Q: The target is 4-coumarate--CoA ligase, with this sequence: MVVISHVGAPAELEALLLTHPEIADAAVIPFPDREVGQYPMAYIVRKGGSRLSETGVMEFVAKRVAPYKRIRKVAFVSAIPKNPSGKILRKDLIKLATSKL

The starting nanobody, numbered straight along its chain, is: EVQLVESGGGLVQAGGSLRLSCVASGIDISDDPLAWYRQPPGNERDWVATIAGGGLLYADSVKGRFTVSRDNAKNTLYLQMNSLEPEDTATYYCWDFLDMIWGQGTLVTVSS

A: Every structure and effect here is computed rather than measured, with outcomes drawn from comparing predicted interfaces.

Q: Binder M100, in CDR3, rests against target P10, P30 and R90. Is M100L predicted to weaken or strengthen binding?

A: Strengthen it. Leucine keeps only target P30, while binder A52 and L57 gain contact with target L101. A shorter, less flexible hydrophobic side chain may seat the nanobody better. This mutant becomes the parent sequence.

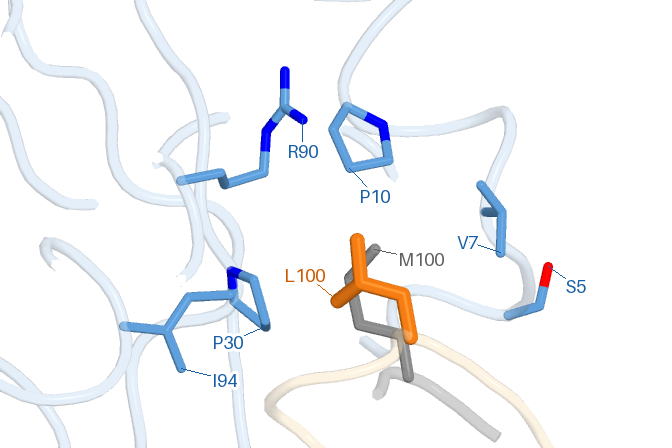
M100L near target P10, P30 and R90, with the old side chain gray, the new one orange and target residues blue. These views use one predicted model apiece and draw its polar contacts as dashes; some don't hold up in repeat predictions, and the text doesn't count them.

Q: Binder G54, in CDR2, has no steady target contact. What's the predicted effect of G54S on binding?

A: Negative. Serine only grazes target L101, while binder L57 loses L101 and binder W95 loses target Q38. Glycine's backbone freedom may matter in this version of the loop, and it stays.

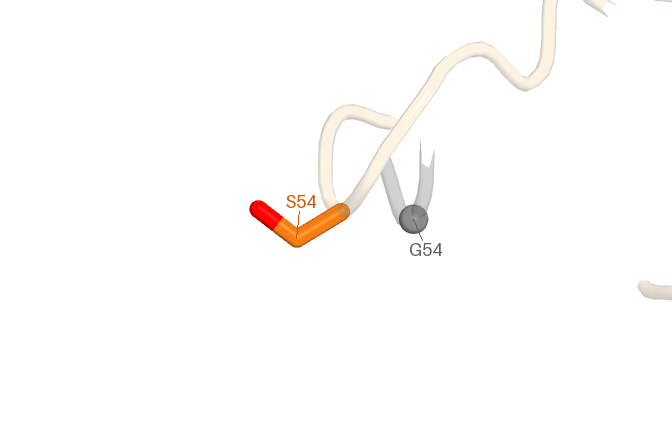
G54S, with no target residue close enough to be drawn.

Q: Binder L57 in CDR2 touches target R34 and L101, and binder L98 in CDR3 touches target I94 and K95. If the binder carried L57M/L98V, would its modelled binding get stronger?

A: Yes, it would. M57 keeps target R34, and V98 lies against target K91 and I94, though binder 52 and 57 both lose target L101. The smaller valine may suit that helix face, but neither mutation can be credited alone. Both carry forward.

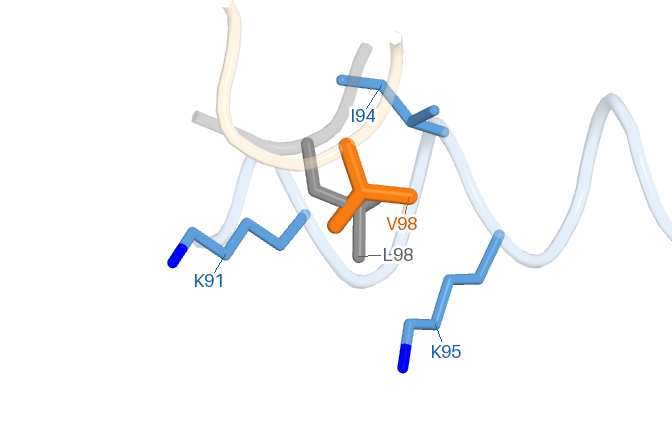
L98V beside target K91, I94 and K95.

Q: Binder G53 in CDR2 skims target T98 and L101, and binder L100 sits on target P30. Can G53H/L100Q be regarded as beneficial for predicted engagement?

A: No, it is detrimental. Binder H53 and G54 form backbone hydrogen bonds with target L101, and Q100 touches target P30 and I94, but binder W95 loses target Q38. Burying a polar amide against nonpolar residues may be the cost. Neither is kept.

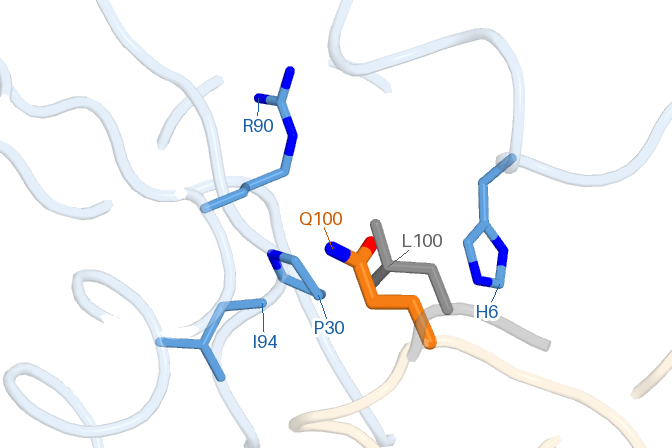
L100Q among target H6, P30, R90 and I94.

Q: Binder T50, in CDR2, lightly brushes target P32 and G37. With T50S, is modelled binding tightened or loosened?

A: Seemingly neither. Serine still brushes target G37, and binder A52 picks up target P32. Threonine's methyl group appears dispensable, but the parent sequence is unchanged.

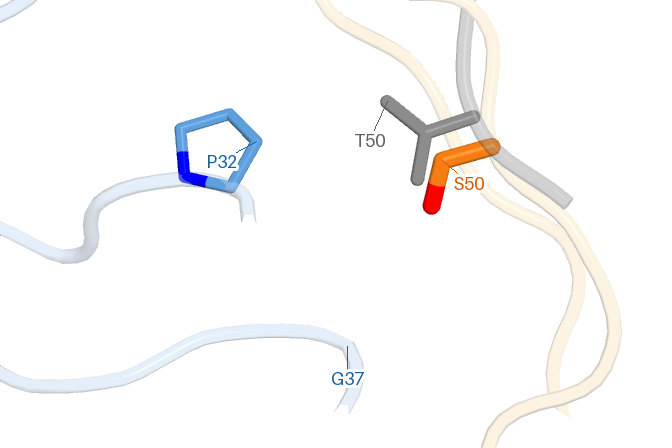
T50S next to target P32 and G37.

Q: Binder G53 is at the edge of target T98 and L101, and binder M57 leans on target R34. Which better describes G53D/M57R in the predictions: a stronger binder than the parent sequence, or a weaker one?

A: A much weaker one, with no reliable pose from which to read contacts. Arginine at 57 could repel target R34, though the aspartate may also be responsible. Both are dropped.

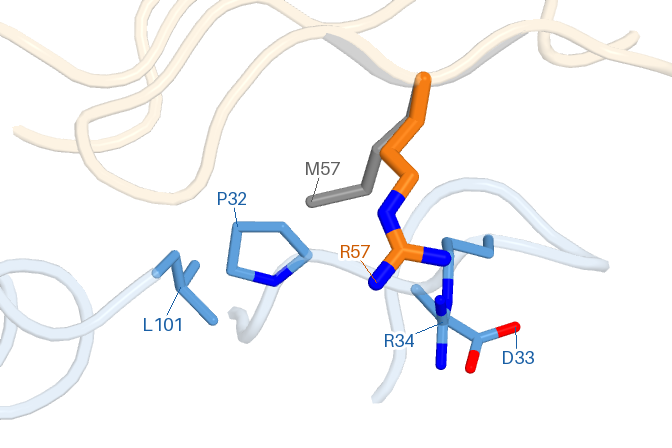
M57R, laid onto the earlier design's pose, near target P32, D33, R34 and L101.

Q: Like G53, binder G55 in CDR2 has only a glancing contact with target L101. Is G53R/G55E expected to weaken or strengthen binding?

A: Strengthen it. R53 lies against target S99, and E55 touches target L101 and forms a salt bridge with target R34. Binder M57 gains target P32, while binder W95 loses target Q38. The charge pairing is a plausible cause, although it isn't isolated. Both join the parent sequence.

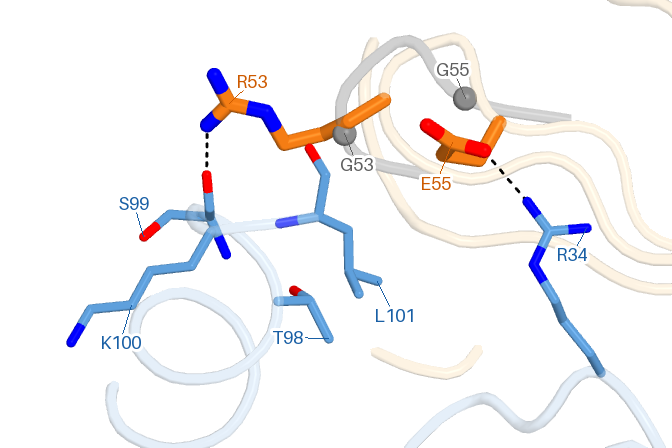
G53R/G55E with target R34, T98, S99, K100 and L101.

Q: Binder T50 makes only light contact with target P32 and G37. What does T50R do to predicted binding?

A: Negative, and heavily so. The model finds no dependable placement for the binder. A long, charged side chain probably cannot fit where the target comes this close, so threonine stays.

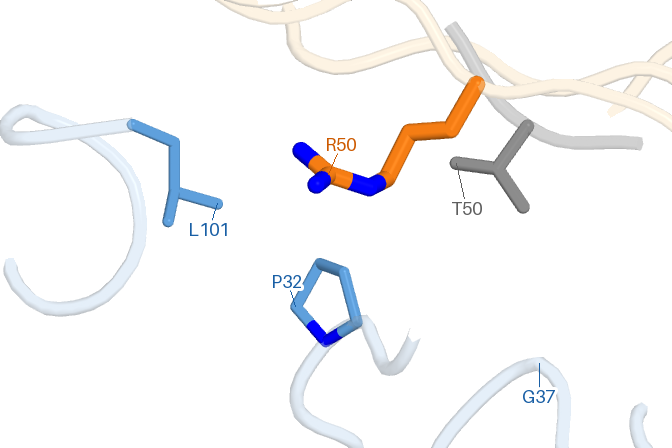
T50R near target P32, G37 and L101.

Q: Binder L56 in CDR2 grazes target R34, and binder L100 rests on target P30. Would L56I/L100F make modelled binding stronger?

A: No, it would weaken greatly. I56 still grazes target R34, and F100 spreads across target V7, P10, P30 and R90. Binder A52 regains target L101, but binder V98 loses target I94. The ring may push CDR3 out of place despite its wider contact, though I56 could contribute. Neither carries forward.

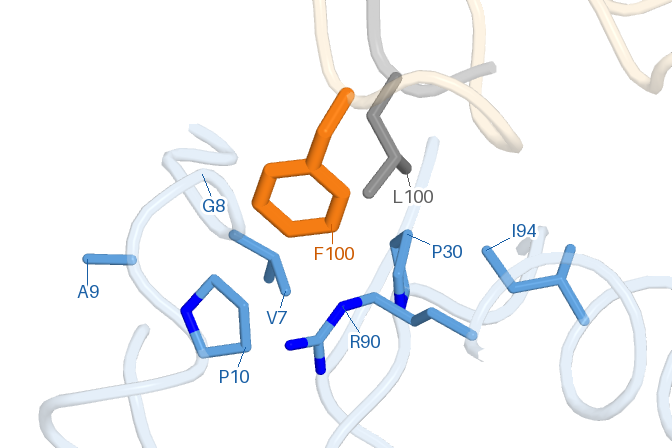
L100F among target V7, P10, P30, R90 and I94.

Q: Binder L34, in CDR1, has no lasting contact with the target. Do the predictions make L34F beneficial for engagement?

A: Yes, it is beneficial. F34 has no steady target contact either, but binder D32 gains a salt bridge with target K95, and binder A52 and G54 engage target L101, the latter through a backbone hydrogen bond. Binder V98 loses target I94. This position usually faces the nanobody's core, so the ring may reposition the loops from within. It enters the parent sequence.

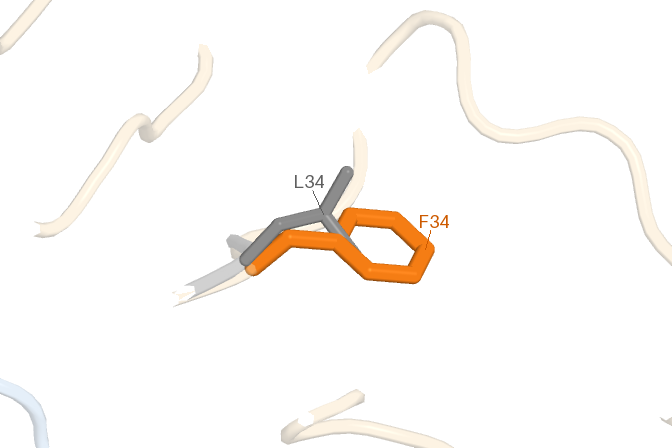
L34F, with no target residue near enough to show.

Q: Binder D99, in CDR3, forms a salt bridge with target K91. Does D99Y tighten or loosen predicted binding?

A: It loosens it, by the look of it. Tyrosine merely lies against target K91, which probably makes up poorly for a close polar interaction with the lysine's tip. Aspartate stays.

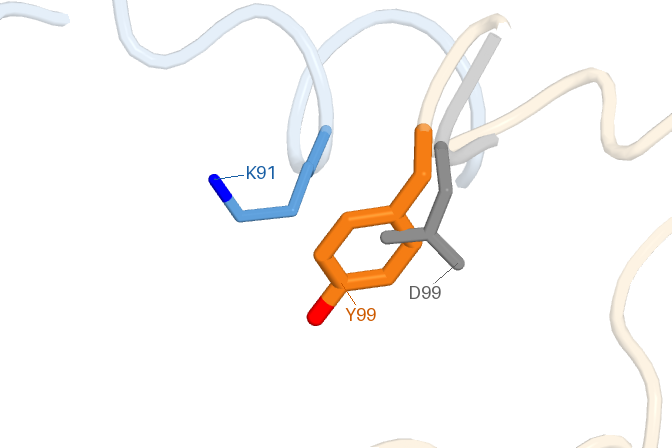
D99Y beside target K91.

Q: Binder D32 in CDR1 pairs with the charge of target K95, and binder T50 skims target P32 and G37. Is D32Q/T50I modelled as a stronger or weaker binder than the parent sequence?

A: A far weaker one. Q32 touches target K95 without the salt bridge, and I50 presses on target P32 and G37. Binder W47 gains a hydrogen bond to target E35's backbone, while binder M57 loses target P32. Lost charge, crowding at 50 or both could explain it. The pair is discarded.

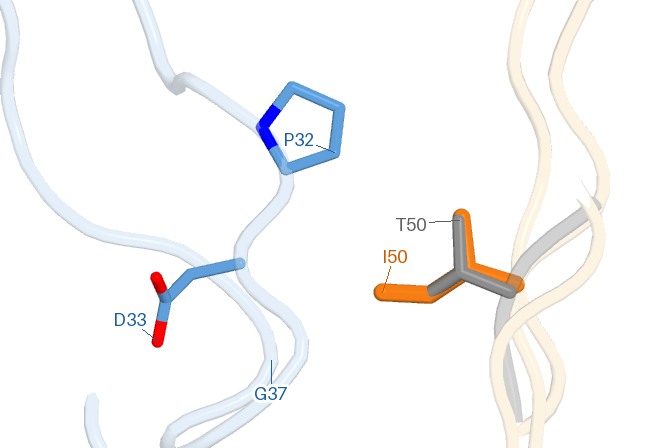
T50I near target P32, D33 and G37.

Q: Binder P33 in CDR1 sits against target T98, and binder T50 lies just by target P32 and G37. Does P33S/T50L weaken or strengthen predicted binding?

A: It weakens it sharply, leaving no trustworthy pose. Bulk at 50 is again a suspect, but losing proline could also loosen CDR1. Neither is kept.

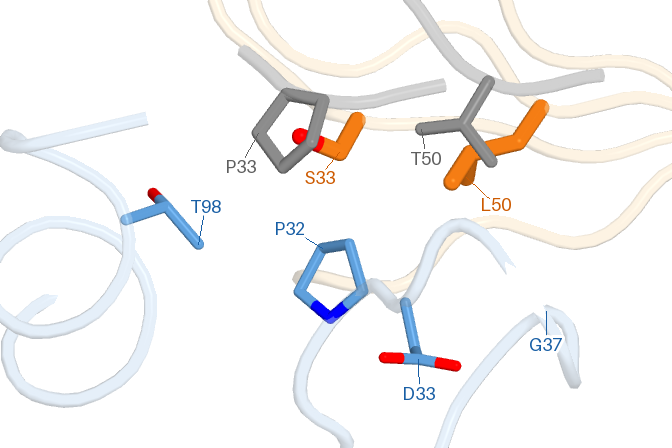
P33S/T50L with target P32, D33, G37 and T98.

Q: Binder D32 and P33 meet target K95 and T98, respectively. What's the expected effect of D32G/P33G on binding?

A: Negative, by a wide margin, and the binder's position becomes uncertain. The glycines remove the charge and the proline ring, likely leaving CDR1 too flexible as well. The parent sequence stands.

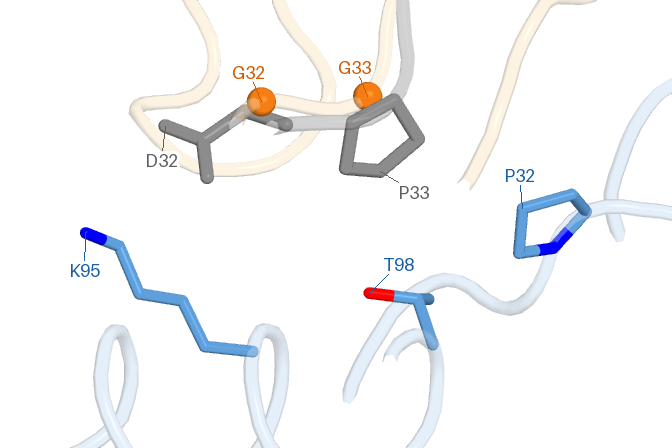
D32G/P33G, laid onto the earlier design's pose, near target P32, K95 and T98.

Q: Binder D99 still has its salt bridge to target K91. With D99N, would predicted binding get stronger?

A: No, it would stay about the same. Asparagine hydrogen-bonds to target K91, and binder L100 gains target I94. Set beside the tyrosine result, this suggests that a small polar partner matters more than charge. D99 is retained.

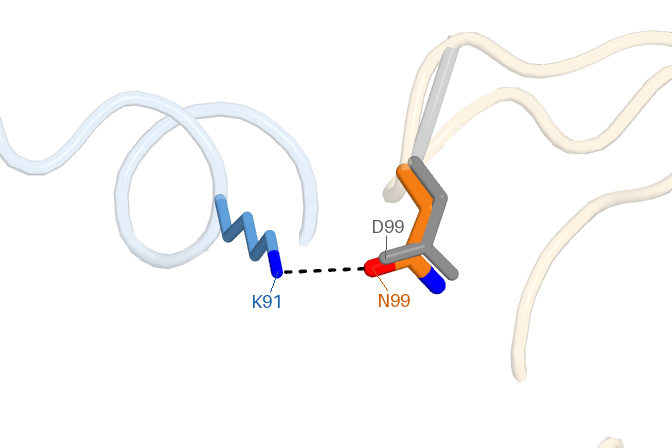
D99N beside target K91.

Q: Binder G54 makes a backbone hydrogen bond with target L101, and binder F97 in CDR3 covers target P30, P32 and Q38. Can G54S/F97Y be considered beneficial for modelled engagement?

A: Yes, it is beneficial. S54 keeps that bond and adds another to target L101's backbone. Y97 preserves the ring's contacts and hydrogen-bonds to target G37's backbone, while binder W47 loses touch with target E35. G54S alone was unfavorable earlier, so either tyrosine outweighs it or the altered loop now suits serine. Both carry forward.

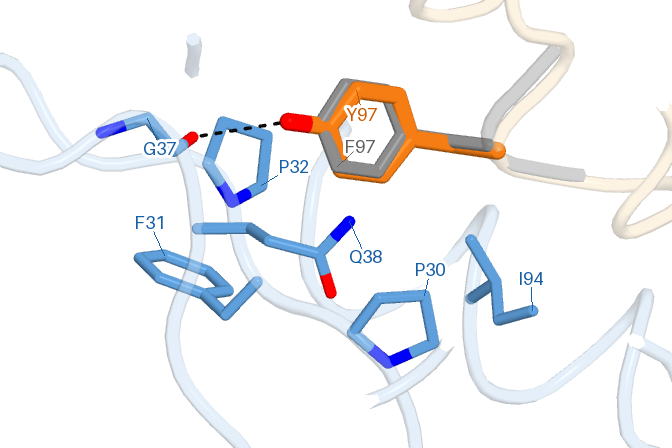
F97Y among target P30, F31, P32, G37, Q38 and I94.

Q: Binder Y97 contacts target P30, P32, G37 and Q38, and binder D99 pairs with target K91. With Y97L/D99F, is predicted binding tightened or loosened?

A: Loosened a great deal, it appears. L97 keeps only the target prolines, and F99 touches target K91 without a polar bond. Binder framework residues Y37, E44 and W102 also lose their hold on target M1 and V2. Removing polar anchors from both positions is the likely cause. Both mutations are dropped.

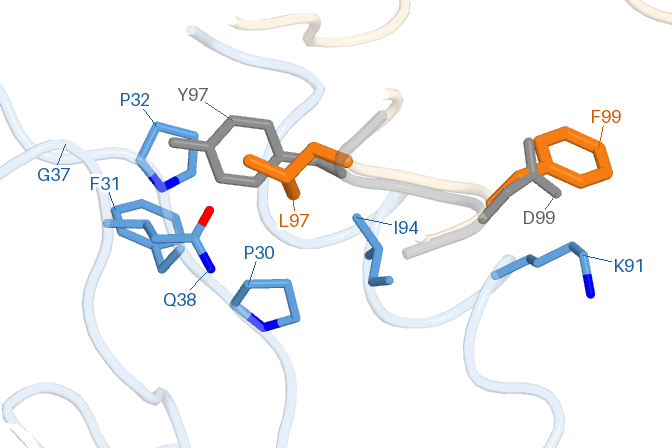
Y97L/D99F with target P30, P32, G37, Q38 and K91.

Q: Which design comes out best overall?

A: The one carrying L34F/G53R/G54S/G55E/L57M/F97Y/L98V/M100L. Its interface is confidently modelled, and its predicted binding is far better than the starting nanobody's. Its sequence is: EVQLVESGGGLVQAGGSLRLSCVASGIDISDDPFAWYRQPPGNERDWVATIARSELMYADSVKGRFTVSRDNAKNTLYLQMNSLEPEDTATYYCWDYVDLIWGQGTLVTVSS

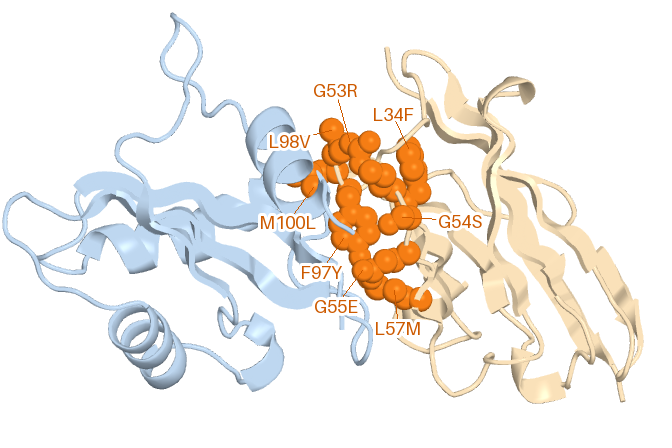
The final complex, with the target pale blue, the binder pale orange and side chains that differ from the start as orange spheres.

Q: What does this target want from a binder?

A: In CDR3, the predictions favor an aromatic ring at 97 over target P30, P32 and Q38, with tyrosine also reaching target G37's backbone. They favor compact hydrophobic residues at 98 and 100, and aspartate or asparagine at 99 facing target K91.

In CDR1, they favor keeping D32 opposite target K95 and P33 against target T98, supported by phenylalanine at 34. In CDR2, the favored arrangement has R53 and S54 bonding to the backbone of target S99 and L101, with acidic E55 and uncharged M57 beside target R34. Many of these preferences rest on paired mutations, so individual contributions are uncertain. The framework completes the interface, with binder Y37 at target Q38, W47 on the target's R34–G37 loop, and E44 and W102 near the start of the target chain.

The predictions argue against side chains larger than threonine at 50 and aromatic rings at 99. More tentatively, they disfavor positive charge at 57, glutamine or phenylalanine at 100, and glycines at 32 and 33. Wider contact alone does not ensure better predicted binding.